An aspartate on a helix rich in acidic side chains lay at the heart of this site on 26S proteasome non-ATPase regulatory subunit 13. The binder was an antibody Fv. All structures and outcomes here came from a predictive model, not measurement, and real binding may differ.

Target: MRDVSGFLKQQQSNSTTPEMATEWHTLEELHNKRLWHQLTLRLTDFVKDPCFKTGDGLIQLYDNFISDFEHRINPLSLMEIILYVARQMKDPKDAITFLEKTKEKVS

Starting antibody: VH: EVQLVQSGAEVKKPGSSVKVSCKASGYTFTSYAMHWVRQAPGQGLEWIGYIYPDDGVPKYAQKFQGRVTLTSDKSTSTAYMELSSLRSEDTAVYYCARRRLGTNYFDVWGQGTTVTVSS VL: DIQMTQSPSSLSASVGDRVTITCRASEHIAKSLSWYQQKPGKVPKLLIYNADNLEEGVPSRFSGSGSGTDFTLTISSLQPEDVATYYCQHSFLNTYTFGQGTRLEIK

Predicted complex (target, then binder):
């Protein structure tokens, strides 16, 4: 749990279930094996986990992990992820800024 | 043990180019973005850009767009930064730094390469 | 690009003092902010990531706080070895900018 341990440490404090931690390690393994299609499929479900309903977790997931390989994600899946992340932002101005900074990545 | 070892100091004339190398060891080179940061004498840190060695795709700070080229060589686990059209204000220590996977911070830094640009 | 402004540019304090350094972002960056310490002649060292997470091996007298645009690094009881320049850095959406730095000295 070593190379992405910073993210898990932050998420583990209050909201991480054993199932989420297991899935996170699966996502890490798929990334390290460069299995981008499988990673994308699991990631589109992972971002919808109820643990992300509060706090900054989903924004941090995008910022700390997804952004590194966003160019490997097919445009439709990436758009779905981006829109879901934006929907979780509390301030509409921040959601608009996020969408503006990410829109070119799906075009 | 993770290490980043950079090439030696350079003295260059204005208008020329410099290419700094950063050899990585102790980890899977292709799994981590390699960043470049510089520090002019007595000044703060300035981000230049990064390259992701897996696909060789770089990203540059706007200030350096058009003058910097970041490359990597998977076979030697070495990243390179080339800065062209050098000016005296490019005199600085240039660092490579590894971004830890799944994070937004730099966990390992090279020792730095001093580049001096003088007439 | 997102601008990062640190305050103060320099300060002197006595051993045992509580020291506070601030960093302001020109746009909302959630918690995508790190603090680095650079001692004279040394490479920068990570202290705090994701605004308020203490890096392993960093003394507990260091702490970070903030989200959005306003961030603070605190040293609860200044020690002689804390003489350094401190930098904040945003890393929001795979773009990176350092603050101009805060030089900390002992009186």
């Amino acid at each position: 749990m070593r190379d992405v341990s910073g993210f898990l440490k932050q998420q583990q404090s209050n909201s991480t279930t054993p199932e989420m931690a297991t899935e996170w390690h699966t996502l890490e393994e798929l990334h390290n094996k460069r299995l981008w299609h499988q990673l994308t499929l699991r990631l589109t479900d992972f971002v919808k986990d109820p643990c992300f309903k509060t706090g900054d977790g989903l924004i941090q997931l995008y910022d700390n992990f997804i952004s590194d390989f966003e160019h490997r994600i097919n445009p439709l899946s990436l758009m779905e992820i981006i829109l879901y992340v934006a929907r979780q932002m509390k301030d509409p101005k921040d959601a608009i800024t996020f969408l503006e900074k990410t829109k070119e990545k799906v075009s | 043990e993770v290490q980043l070892v950079q090439s030696g100091a350079e003295v260059k004339k204005p208008g020329s180019s410099v290419k700094v190398s950063c050899k990585a060891s102790g980890y899977t080179f292709t799994s981590y973005a390699m960043h470049w940061v510089r520090q002019a004498p007595g000044q703060g840190l300035e981000w230049i850009g990064y390259i992701y060695p897996d696909d060789g795709v770089p990203k540059y700070a706007q200030k350096f767009q058009g003058r910097v080229t970041l490359t990597s060589d998977k076979s030697t686990s070495t990243a390179y930064m080339e800065l062209s059209s050098l000016r005296s204000e490019d005199t600085a220590v240039y660092y490579c730094a590894r971004r830890r996977l799944g994070t937004n911070y730099f966990d390992v830094w090279g020792q730095g390469t001093t580049v001096t640009v003088s007439s | 690009d997102i601008q990062m402004t640190q305050s103060p540019s320099s300060l002197s304090a006595s051993v045992g003092d509580r020291v506070t350094i601030t960093c302001r972002a020109s746009e909302h960056i959630a918690k995508s902010l790190s603090w680095y310490q650079q001692k004279p002649g040394k490479v920068p060292k990570l202290l705090i990531y994701n605004a308020d997470n203490l890096e392993e091996g960093v003394p507990s007298r260091f702490s970070g706080s903030g989200s959005g645009t306003d961030f603070t690094l605190t040293i609860s009881s200044l020690q002689p070895e804390d003489v350094a320049t401190y930098y904040c850095q945003h890393s929001f959406l795979n773009t990176y900018t350092f603050g101009q730095g805060t030089r900390l000295e002992i009186k």

Numbering is sequential along each chain. H: and L: mark the antibody's heavy and light chains, and unprefixed residues, such as that aspartate, Asp63, are the target's.

The first mutant had glutamate in place of H:Asp54, glycine in place of H:Arg100 and aspartate in place of L:Ser91. Predicted binding was greatly reduced, and no reliable pose emerged. In CDR-H2, H:Asp54 had formed salt bridges with Arg34 and Arg72, which a longer acid might fit poorly. H:Arg100 had only grazed the target, while L:Ser91 lay beside Asp63, where an acid could be repelled.

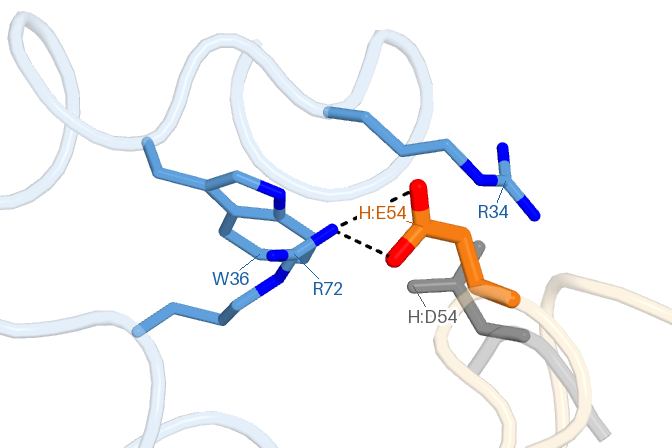
Glutamate in place of H:Asp54 near Arg34 and Arg72, with the old side chain gray, the new one orange and target residues blue. Here and below, any dashes link polar atoms that lie close in one sampled model; the text counts only contacts that most of the models share.

Aspartate in place of both H:Arg99 and L:Ser91 was predicted to be highly damaging. The pose was uncertain, but H:Arg99 in CDR-H3 had paired with Asp68, so both replacements probably brought negative charge against the acidic helix.

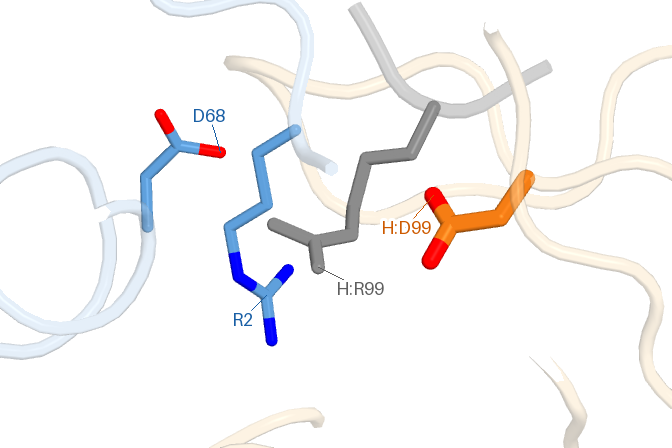
Aspartate in place of H:Arg99, with Arg2 and Asp68.

With phenylalanine in place of H:Leu101, tryptophan in place of L:Glu27 and glycine in place of L:Asn94, predicted binding was essentially unchanged. In a shifted pose, the phenylalanine extended leucine's contact with His31 to residues including Trp24, Leu27 and Phe69. Tryptophan traded a salt bridge with Lys101 for packing on Thr97, and glycine gave up packing on Ser67. Gains and losses seemingly cancelled, and the starting design was retained.

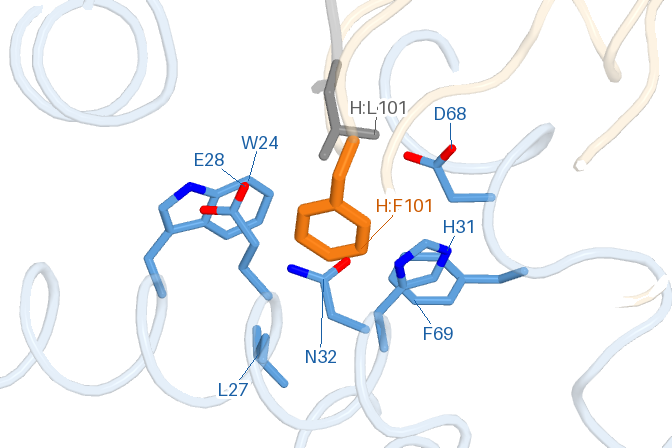
Phenylalanine in place of H:Leu101, among Trp24, Leu27, His31 and Phe69.

Next came leucine in place of H:Asn104 and lysine in place of L:Phe92. Computed binding went down sharply, with no dependable pose. The asparagine had lightly touched Asp63 and Asn64, and the phenylalanine Ile59 and Asp63. Such faint contacts did not explain the drop.

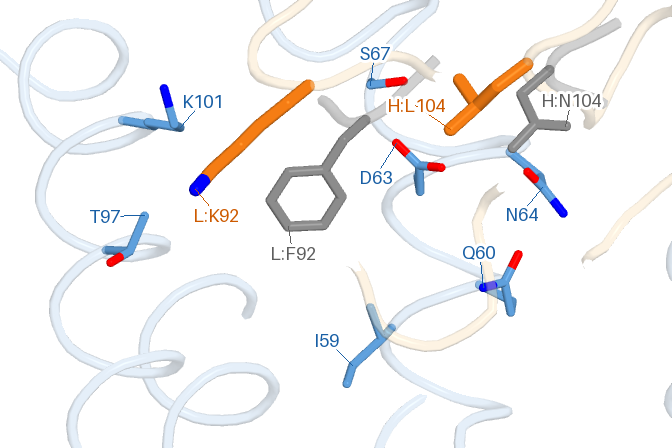
Leucine in place of H:Asn104 and lysine in place of L:Phe92, overlaid on the earlier pose near Ile59, Asp63 and Asn64.

Threonine in place of H:Ser31, together with glutamine in place of H:Asp55, gave lower predicted affinity and an uncertain pose. The serine had merely brushed Asn32. The aspartate had hydrogen-bonded to His71 and formed a salt bridge with Arg72, which neutral glutamine could not reproduce.

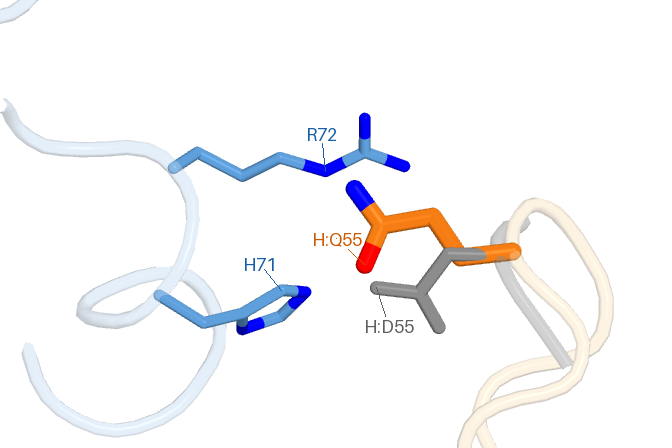
Glutamine in place of H:Asp55, overlaid on the earlier pose beside His71 and Arg72.

A mutant with histidine in place of H:Val57, alanine in place of H:Thr103 and asparagine in place of L:Ser91 was predicted to bind far more tightly. The histidine packed against His71, where valine had made no lasting contact. Alanine kept the backbone hydrogen bond to Asn64, which needed no particular side chain, and asparagine still only skimmed Asp63. In CDR-L3, L:Asn94 gained a hydrogen bond to Glu70, while L:Leu93 gained a backbone bond to Lys105 and stopped packing on Lys101. No single replacement could be credited, and all three were carried forward in the best design so far.

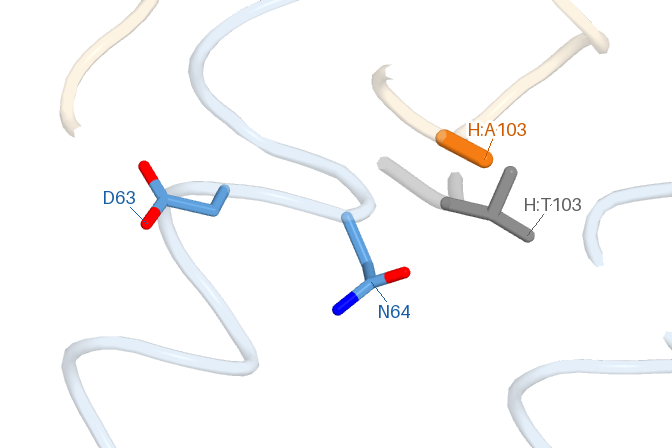
Alanine in place of H:Thr103, with Asp63 and Asn64.

Histidine in place of H:Gly102 and tyrosine in place of H:Asn104 left predicted affinity much lower and the pose unresolved. The glycine had lain close to Asn64, Phe65 and Asp68, so two added rings may have crowded CDR-H3 against the helix.

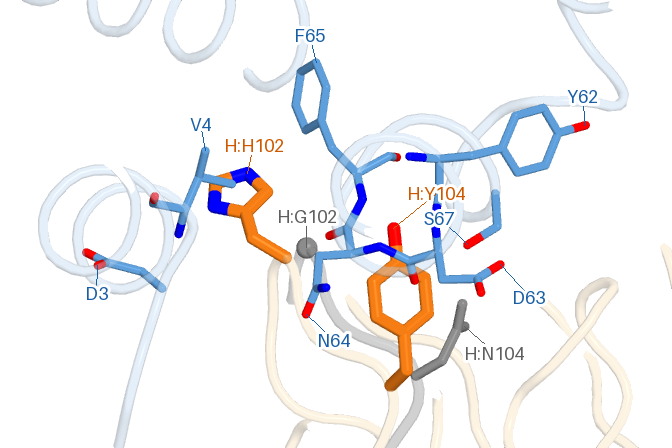
Histidine in place of H:Gly102 and tyrosine in place of H:Asn104, overlaid on the earlier pose near Asp63, Asn64 and Phe65.

For valine in place of H:Gly102 with asparagine in place of L:Ser32, predicted binding was severely reduced. No convincing pose was found. The serine, in CDR-L1, had hydrogen-bonded to Asp63, and a larger amide may have disturbed that bond. Both mutants lacking the glycine fared badly, hinting that the loop needed its small size or flexibility.

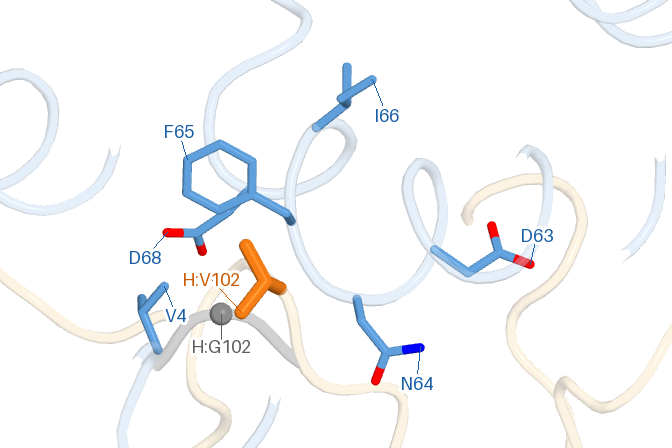
Valine in place of H:Gly102, overlaid on the earlier pose near Asn64, Phe65 and Asp68.

Isoleucine in place of L:Phe92 and valine in place of L:Leu93 were together predicted to be very damaging, again without a trustworthy pose. The phenylalanine had rested on Ile59. The leucine had nestled against Tyr62, Phe98 and Thr102, with its backbone bonded to Asp63 and Lys105. Smaller side chains that branch near the backbone perhaps could not fill this hydrophobic patch.

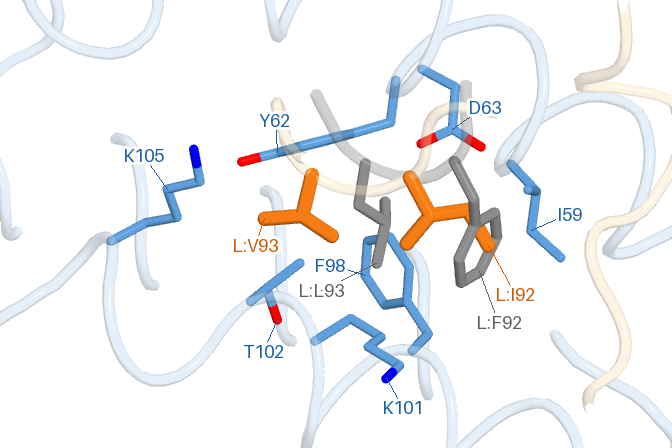
Isoleucine in place of L:Phe92 and valine in place of L:Leu93, with Ile59, Tyr62, Phe98 and Thr102.

Another mutant combined glutamine in place of H:Asp55, isoleucine in place of H:Leu101 and phenylalanine in place of L:Asn94. It was predicted to bind far more weakly, and its placement was doubtful. Leucine's packing on His31 may have changed, and the new side chains could supply neither the salt bridge to Arg72 nor the hydrogen bond to Glu70.

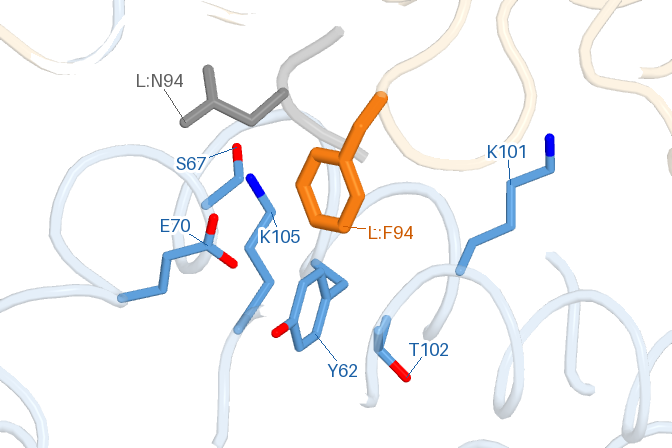
Phenylalanine in place of L:Asn94, near Ser67 and Glu70.

With phenylalanine in place of H:Leu101 and aspartate in place of H:Asn104, computed binding went down steeply. The ring added Arg2, Glu28 and Phe65 to the His31 contact, and the aspartate pressed on Asn64, but L:Asn50 lost a hydrogen bond to Asn64 and L:Leu93 its bond to Lys105. Since this phenylalanine had appeared in a mutant with unchanged predicted binding, the acid near Asp63 was the likelier cause.

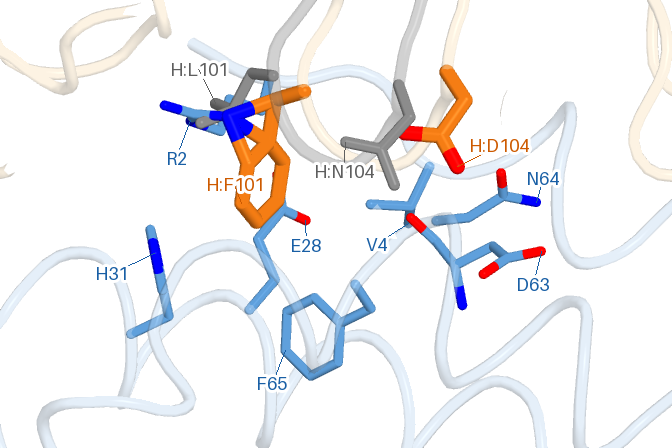
Phenylalanine in place of H:Leu101 and aspartate in place of H:Asn104, with Glu28, His31, Asp63 and Asn64.

Valine in place of H:His57, glutamine in place of H:Arg100 and arginine in place of L:Asn94 lowered predicted affinity. The pose shifted, and valine gave up the packing on His71. Glutamine removed a positive charge near Arg2 and lay against Gly6. The new arginine turned the hydrogen bond with Glu70 into a salt bridge, but also approached the like-charged Lys105, possibly offsetting the benefit.

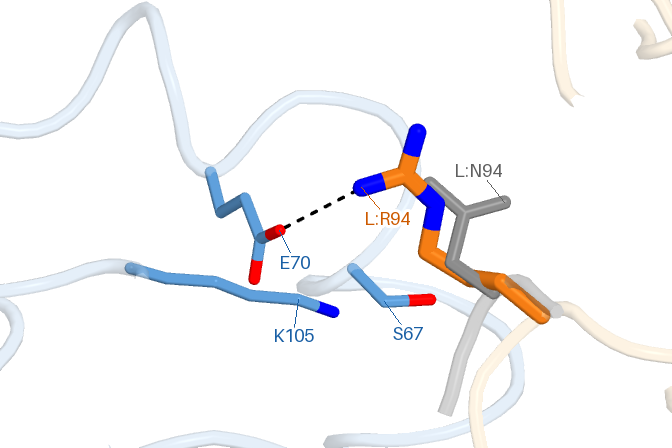
Arginine in place of L:Asn94, with Ser67, Glu70 and Lys105.

Predicted binding improved with glutamine in place of H:Tyr52 and leucine in place of L:Tyr49. Where tyrosine had scarcely met Asp68 and His71, the flexible amide hydrogen-bonded to the Asp68 backbone and packed on His71. Framework position L:49 made no persistent contact either way, though L:Ser32 now packed against Asp63. Both replacements joined the best design so far.

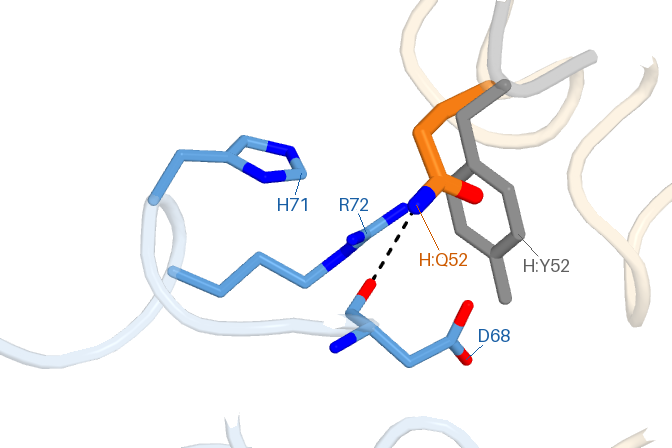
Glutamine in place of H:Tyr52, with Asp68, His71 and Arg72.

Lysine in place of H:Leu101 and leucine in place of H:Ala103 were jointly predicted to be advantageous. Lysine's long chain kept the His31 packing while it added a hydrogen bond to Asn32. Leucine exchanged the backbone bond to Asn64 for packing on Arg2 and Asp3, and H:Gln52 gained a bond to the Asp68 side chain. These gains apparently outweighed the lost salt bridges from H:Arg99 to Asp68 and H:Arg100 to Asp3. This became the best design so far.

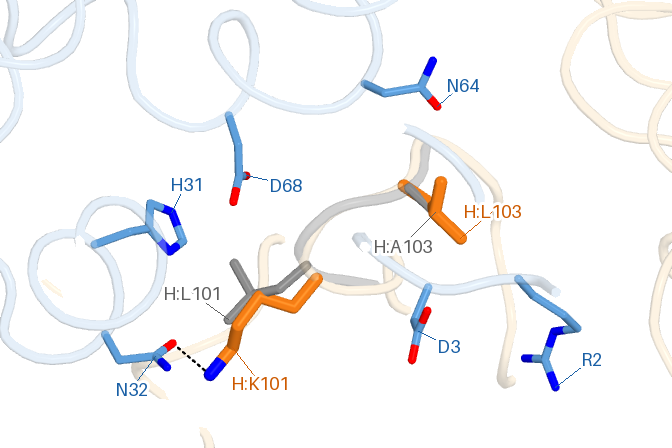
Lysine in place of H:Leu101 and leucine in place of H:Ala103, with Arg2, Asp3, His31 and Asn32.

Aspartate in place of H:Thr30, tyrosine in place of H:Gln52 and tryptophan in place of L:Glu56 were predicted to be tolerated, with no clear change. Aspartate lost threonine's hydrogen bonds to Arg34, and tryptophan kept the packing on Arg2 without the salt bridge. Tyrosine made the same bonds to Asp68 as glutamine, suggesting that either could serve. H:Arg99 regained its salt bridge with Asp68, perhaps compensating for the losses. The replacements were not kept.

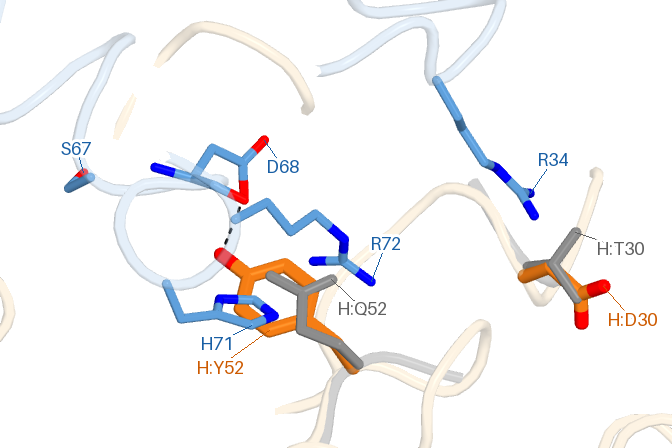
Aspartate in place of H:Thr30 and tyrosine in place of H:Gln52, with Arg34, Asp68 and His71.

The best design overall carried H:Gln52, H:His57, H:Lys101, H:Leu103, L:Leu49 and L:Asn91. Its modelled interface was confident, and its predicted affinity was far higher than at the start.

Final antibody: VH: EVQLVQSGAEVKKPGSSVKVSCKASGYTFTSYAMHWVRQAPGQGLEWIGYIQPDDGHPKYAQKFQGRVTLTSDKSTSTAYMELSSLRSEDTAVYYCARRRKGLNYFDVWGQGTTVTVSS VL: DIQMTQSPSSLSASVGDRVTITCRASEHIAKSLSWYQQKPGKVPKLLILNADNLEEGVPSRFSGSGSGTDFTLTISSLQPEDVATYYCQHNFLNTYTFGQGTRLEIK

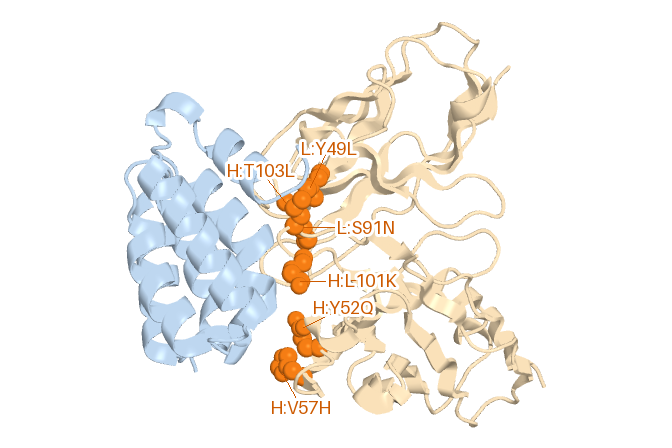
The final complex, target pale blue and antibody pale orange, with side chains that differ from the start as orange spheres.

Because replacements always came in groups, the lessons for individual positions remained inferences. The predictions favored aspartates at H:54 and H:55 for Arg34 and Arg72, histidine at H:57 against His71, and a hydrogen-bonding side chain at H:52 for Asp68. Along the acidic helix, they favored H:Arg99, a glycine at H:102 and small neutral polar residues at H:104, L:32 and L:91. The hydrophobic L:Phe92 and L:Leu93 covered Ile59, Tyr62 and Phe98, while H:Lys101 and H:Leu103 together reached His31, Asn32 and the target's N-terminus. The predictions argued against adding acids near Asp63 and Asp68, neutralizing H:Asp55, enlarging H:Gly102 or shrinking the hydrophobic pair in CDR-L3.